# Swapping side chains on a minibinder for a Prevotella four-helix bundle

F64 is the landmark of this site, an aromatic side chain on a four-helix bundle protein from an unclassified Prevotella. Around it the target offers hydrophobic residues mixed with many charged ones.

Target sequence: MQERRENVIVKKSEKFADRIIKMCKYLSKKKTGDKDMINQIYRSGTSVGANVAESQYAQSRADFLTKMTIALKEANETHYWLGRLNSCGILTEKEYESINIDSEEIIKLLTSITGTVKNG

Starting 65-residue binder: DKIFLLEALIATAKVLIERYKEGPYDVVDPAKPPGKPDRIYVETLDDILDDIIETIDDIIDFLNQ

Backbone model:
């Protein structure tokens, strides 16, 4: 049984984490790409949703911003690595496009959330 | 007092509204037969509106607590 809030950033970041996990399994099974790079993407991609989930229980503005800023940093790192996998031919153009749409949307959401809350 | 949660919801709604203004798109899986788009990850305008409505409902819920 999974407990979770039904707000949009939580749902999208969880979906993104699941897609990253599946992508990493796929790449590992094909033995394409460096194992260390795949492990870095796995960590950064799943950390986005973990930090978003933790932020929902924040007791202060500072705690919330800390978690969301970490989530944004991890999303930007994941976005960077997805681009590298595409440019090196490890992901096909269509594979990259499909997951990159998710990563860019999450970055837009987290950027707006952190900017608004920081200045609020 | 957790006003920052409300601020986050408003920021979310604004991004979704901007996404709605961009219009729909399809991602075509090249492994599919020609002429039949694959909707592996496609947000329709209805999907975006559902997310906007959900976010607005969350805002209303926050205001009524």
């Amino acid at each position: 049984m999974q407990e979770r809030r039904e707000n949009v950033i939580v749902k999208k970041s969880e979906k993104f984490a699941d897609r990253i996990i599946k992508m990493c399994k796929y790449l590992s099974k094909k033995k394409t790409g460096d194992k260390d790079m795949i492990n870095q993407i796995y960590r950064s991609g799943t950390s986005v949703g973990a930090n978003v989930a933790e932020s929902q229980y924040a007791q202060s503005r500072a705690d919330f911003l800390t978690k969301m800023t970490i989530a944004l940093k991890e999303a930007n790192e994941t976005h960077y690595w997805l681009g590298r996998l595409n440019s090196c031919g490890i992901l096909t153009e269509k594979e990259y496009e499909s997951i990159n749409i998710d990563s860019e949307e999450i970055i837009k959401l987290l950027t707006s959330i952190t900017g608004t809350v920081k200045n609020g | 007092d957790k006003i920052f949660l409300l601020e986050a919801l408003i920021a979310t709604a604004k991004v979704l509204i901007e996404r709605y203004k961009e219009g729909p798109y399809d991602v075509v899986d090249p492994a599919k037969p020609p002429g039949k788009p694959d909707r592996i990850y496609v947000e329709t305008l209805d999907d975006i509106l559902d997310d906007i409505i959900e976010t607005i409902d969350d805002i209303i819920d926050f205001l009524n607590q």

The binder's first helix set F4, L5 and A8 against the target's F64, while its second formed salt bridges with the target's K11 and K12. All structures and outcomes here are computed predictions, not assay measurements. Swap positions always refer to the binder.

## 1. Positions 28 and 51

The first mutant changed V to Y at position 28, which had no steady contact, and D to N at position 51, which touched the target's V8 and paired with its K12. Predicted affinity held level, so the start remained the running best. Y28 hydrogen-bonded through its backbone to the target's R19 and S98, perhaps offsetting the lost salt bridge.

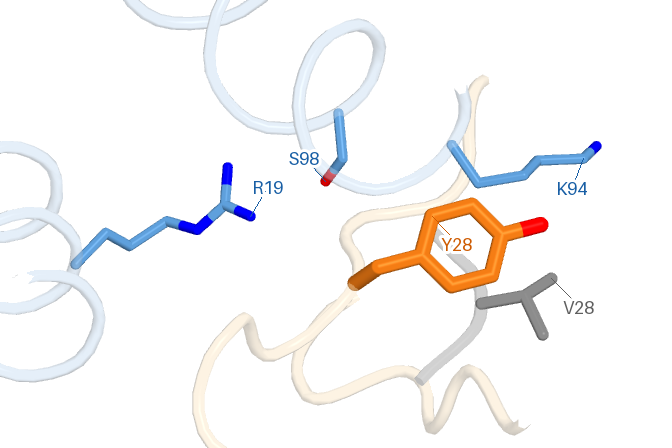
V to Y at position 28 near target R19, K94 and S98, with the old binder laid onto the new pose (old side chain gray, new orange, target blue). Here and below, any dashes link polar atoms that lie close in one sampled model; the text counts only contacts that most of the models share.

## 2. Positions 2 and 3

Next came K to Y at position 2, which rested on the target's Q59, and I to E at position 3, which grazed its R61. The pair was predicted to be harmless but was not kept. Both contacts persisted, suggesting a tolerant edge.

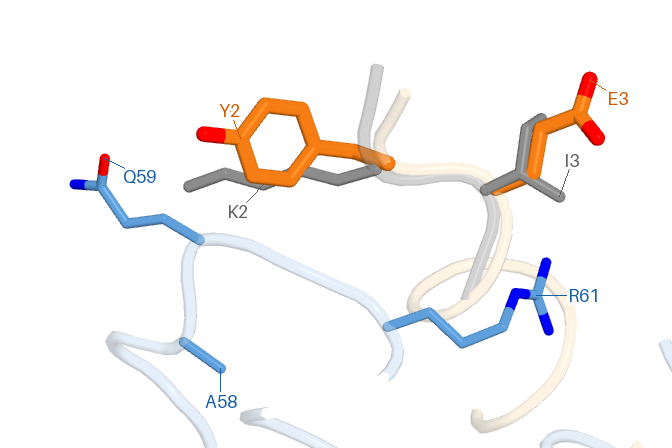
K to Y at position 2 and I to E at position 3, beside target A58, Q59 and R61.

## 3. Positions 5 and 26

This mutant swapped L to M at position 5, against the target's F64, and D to E at position 26, previously without a steady partner. Predicted affinity rose, and it became the running best. M5 added the target's Q56, E26 formed a salt bridge with its K94, and the binder's V28 settled against target K94 and S98. Longer reach may have helped at either position.

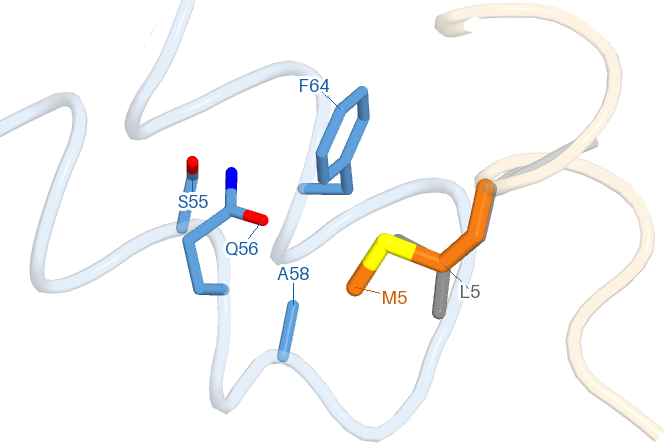
L to M at position 5, near target Q56 and F64.

## 4. Positions 4 and 31

F to W at position 4 replaced a ring nestled among the target's A58, S60, R61, F64 and V117. It came with A to G at position 31, which brushed target K22 and Y26. Predicted affinity scarcely moved, and neither swap was retained. W4 traded target A58 for Q59 and kept the rest, so a larger ring apparently fitted.

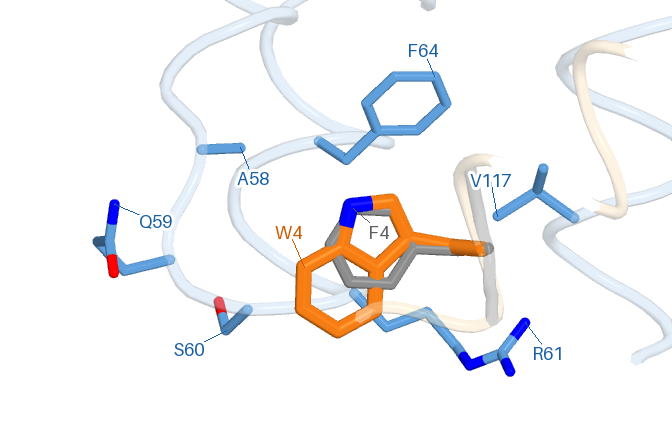
F to W at position 4, among target Q59, R61, F64 and V117.

## 5. Positions 4 and 39

F to W at position 4, beside the target's F64, returned with R to N at position 39, a salt-bridge partner of target E95. The combination was predicted to be harmless, leaving the running best in place. W4 sat as before and N39 lost its contact, so that bridge seemed dispensable here.

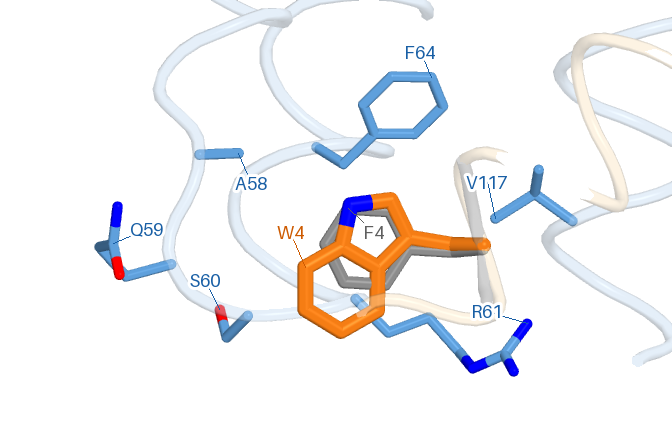
F to W at position 4, with target S60, R61 and F64.

## 6. Positions 8 and 40

Here the swaps were A to N at position 8, against the target's F64 and I113, and I to R at position 40, which had no steady contact. The mutant was expected to be a weaker binder and was dropped. N8 kept both neighbours, and R40 found none. A polar amide probably sat poorly between hydrophobic side chains.

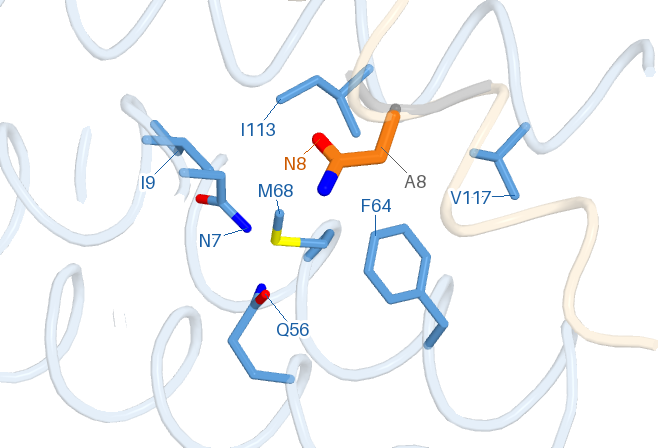
A to N at position 8, near target F64 and I113.

## 7. Positions 4 and 57

F to Q at position 4 removed the ring between the target's A58 and V117, while D to W at position 57 altered a residue with no steady partner. Predicted affinity fell sharply, and the running best stood. Q4 lost target A58 and S60, and the binder's E26 lost its salt bridge. W57 reached target R5, but that probably could not replace the ring's packing.

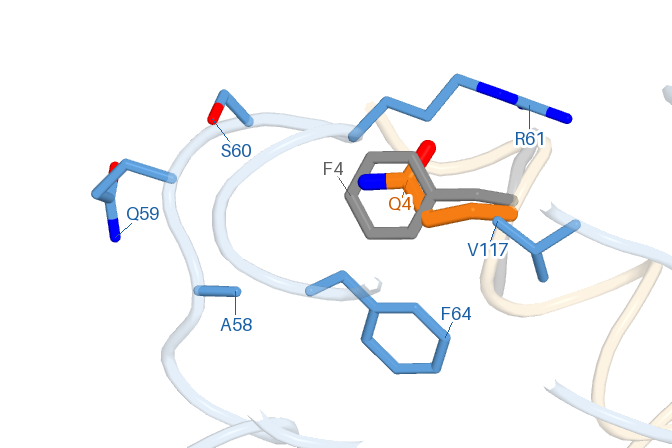
F to Q at position 4, near target A58, S60 and F64.

## 8. Positions 5 and 58

M to F at position 5, on the target's Q56 and F64, accompanied D to E at position 58, which skimmed target R5, N7 and V8. The prediction was essentially unchanged, and both were set aside. F5 kept methionine's partners, suggesting that either hydrophobe would serve. E58 hydrogen-bonded to the backbone of target N7.

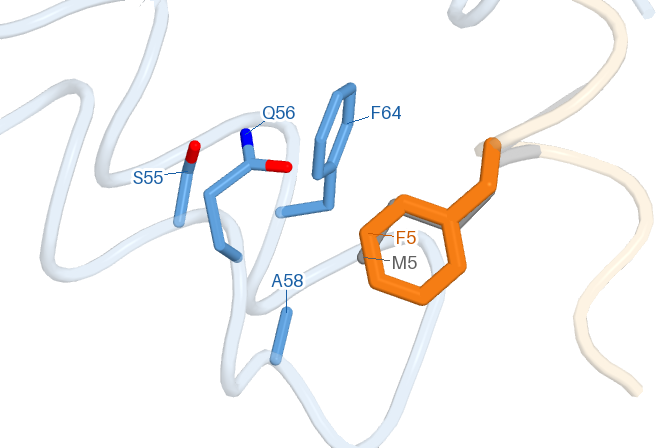
M to F at position 5, beside target Q56 and F64.

## 9. Positions 4 and 61

This mutant combined F to M at position 4, in the cluster around the target's F64, with D to E at position 61, which lacked steady contacts. It was expected to be a much weaker binder and was discarded. M4 lost target A58 and S60, and E61 only grazed target R5. Hydrophobicity without a broad ring was probably insufficient.

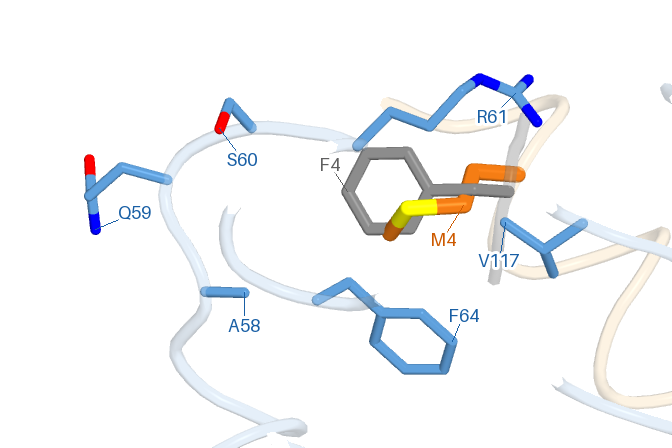
F to M at position 4, near target R61, F64 and V117.

## 10. Positions 7 and 11

E to D at position 7 shortened the partner of the target's R61, and A to L at position 11 enlarged a residue against target S112, I113 and T116. Together they were predicted to be very harmful and were rejected. D7 lost the salt bridge, while L11 gained no new neighbours. Short reach, crowding or both could explain this.

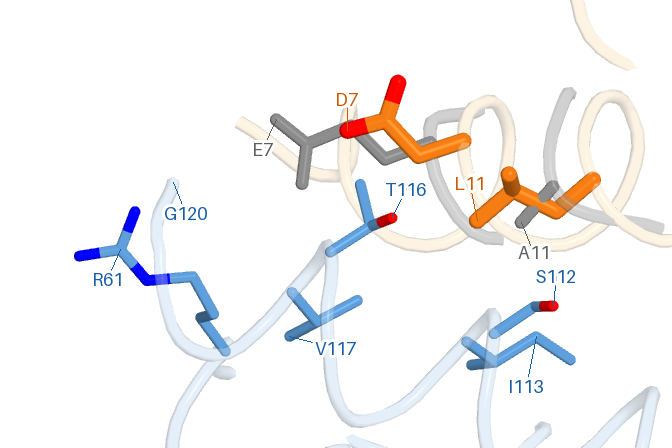
E to D at position 7 and A to L at position 11, near target R61, S112, I113 and T116.

## 11. Positions 4 and 43

F to S at position 4, amid the target's R61, F64 and V117, was paired with E to A at position 43, which hardly touched target K12. Predicted affinity fell steeply, so neither was kept. S4 retained only target F64 and A43 had no steady contact, making lost packing the likelier cause.

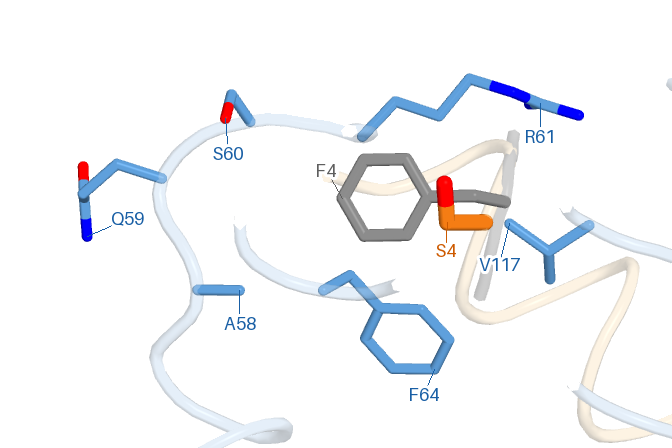
F to S at position 4, with target R61, F64 and V117.

## 12. Positions 16 and 54

L to K at position 16 and E to T at position 54 changed two residues touching the target's V8, the latter also paired with target K11. The mutant was expected to be a far weaker binder and was dropped. It could not be placed reliably on the target, so its contacts are unknown. Adding charge at a hydrophobic contact while removing a salt bridge was a plausible cause.

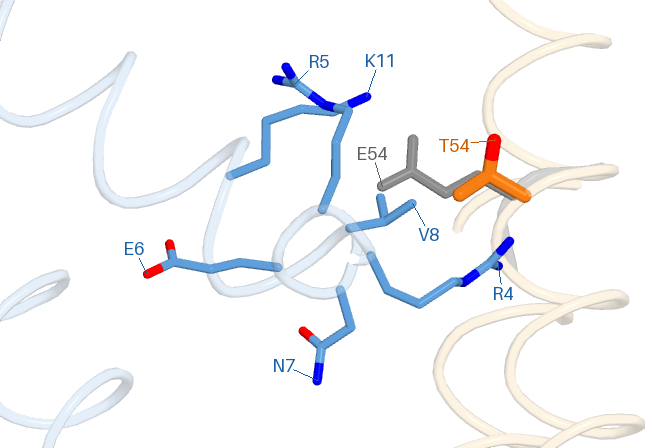
E to T at position 54 near target V8 and K11, with the mutant laid onto the earlier design's pose.

## 13. Positions 7 and 9

E to A at position 7 removed the acid facing the target's R61, alongside L to F at position 9, which brushed target N7. Predicted affinity fell, and the running best held. The binder's A7 touched target V117 and F9 leaned on target N7, but binder positions 4, 5 and 8 all shed contacts. Losing the salt bridge may have loosened the helix's seating.

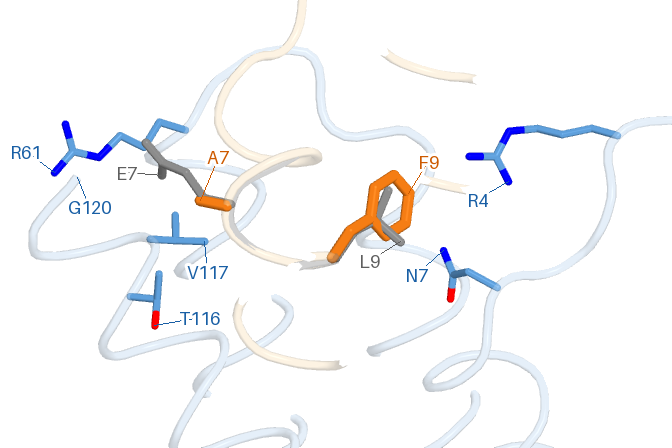
E to A at position 7 and L to F at position 9, near target N7, R61 and V117.

## 14. Positions 11 and 19

A to E at position 11, against the target's S112, I113 and T116, came with R to V at position 19, which grazed target E105. The pair was predicted to be harmful and was not retained. E11 hydrogen-bonded to target S112 and T116, and V19 touched target E105. Those bonds may not have repaid squeezing a charged group into alanine's space.

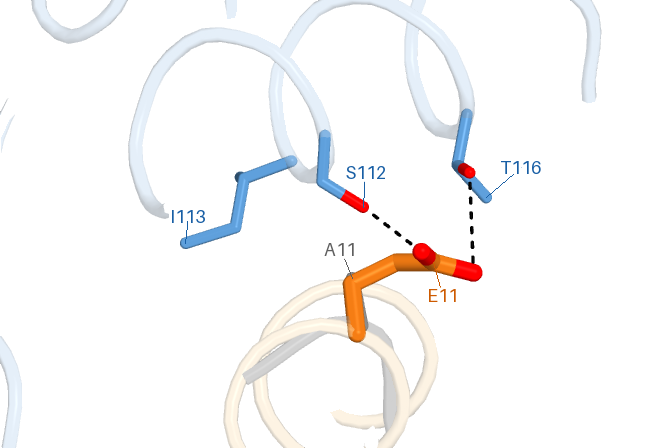
A to E at position 11, facing target S112, I113 and T116.

## 15. Positions 4 and 11

The swaps were F to Y at position 4, by the target's F64 and V117, and A to R at position 11, on target S112, I113 and T116. A large fall in predicted affinity ruled the mutant out. Both residues hydrogen-bonded to the target backbone, but Y4 lost target V117 and R11 lost target T116. Arginine's bulk or tyrosine's hydroxyl could have been responsible.

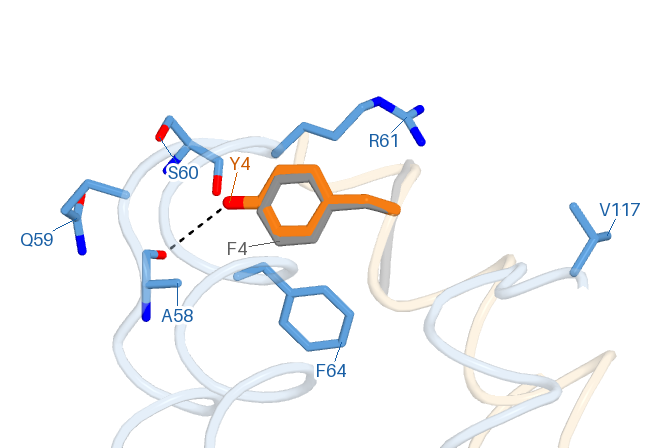
F to Y at position 4, near target A58, S60, F64 and V117.

## 16. Positions 1 and 30

D to G at position 1, which had no steady contact, joined P to F at position 30, a loop residue on the target's M23. The pair was predicted to be helpful and became the running best. G1 stayed free, while F30 spread across target K22, M23, Y26, E95 and I99, and the binder's P34 met target Y26. Covering this partly hydrophobic patch was the likelier source of the gain.

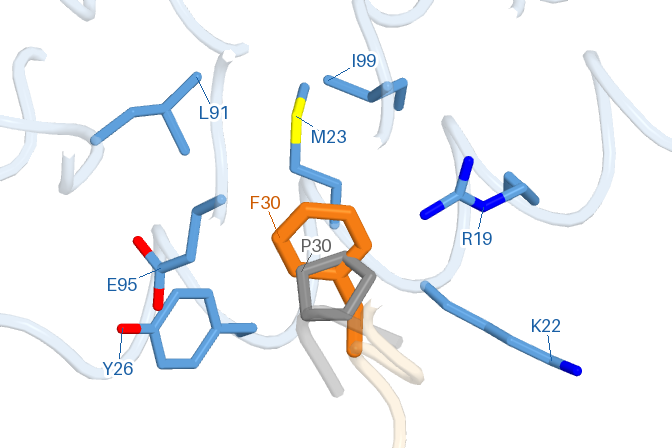
P to F at position 30, among target K22, M23, Y26, E95 and I99.

## 17. Positions 30 and 34

F to L at position 30, on the patch around the target's M23, came with P to L at position 34, on target Y26. Predicted affinity fell, and both were discarded. L30 lost target K22 and Y26, L34 also left Y26, and the salt bridges to target K94 and E95 disappeared. A smaller side chain or a looser loop may have weakened the grip.

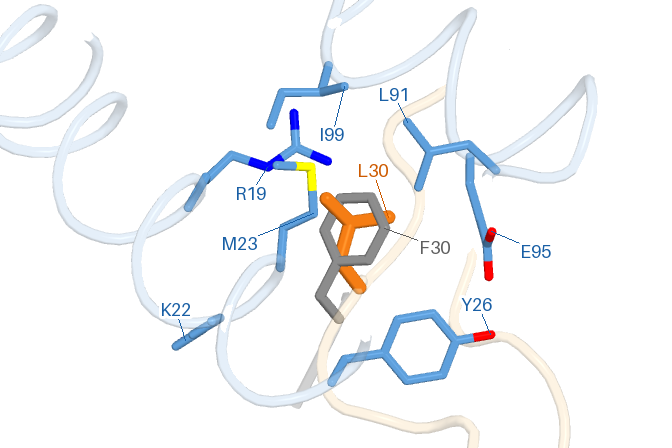
F to L at position 30, near target K22, M23, Y26 and I99.

## What this target wants

Mutant 16 was the best overall, carrying G1, M5, E26 and F30. It was expected to be a much stronger binder than the start, with a confidently modelled interface.

Final sequence: GKIFMLEALIATAKVLIERYKEGPYEVVDFAKPPGKPDRIYVETLDDILDDIIETIDDIIDFLNQ

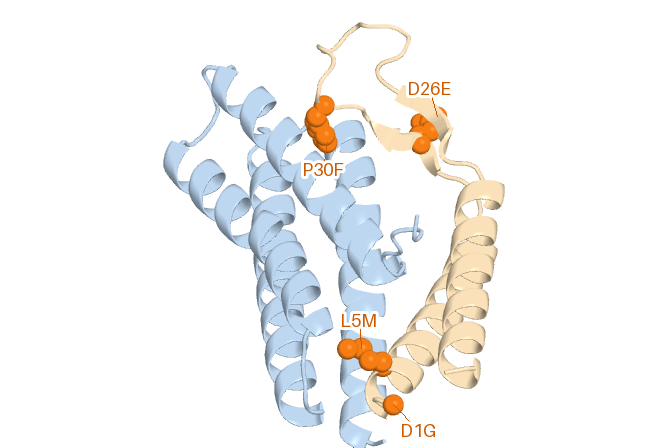
The final complex, with the target pale blue, the binder pale orange and side chains changed from the start as orange spheres.

Swaps always came in pairs, so single-position preferences are inferences. The predictions favor two aromatic anchors on the binder: F or W at position 4, by the target's F64, and F at position 30, over target M23, Y26 and I99, supported by the binder's P34. They also favor M or F at position 5, alanine at the close-packed positions 8 and 11, and leucine at position 16 against target V8.

Around this core, the predictions favor glutamates at binder positions 7, 26 and 54, reaching target R61, K94 and K11 respectively. Binder positions 2, 3, 31 and 39 appeared tolerant. They argue against non-aromatic residues at position 4, larger side chains at 8 and 11, shortening position 7, and trading close packing for extra hydrogen bonds.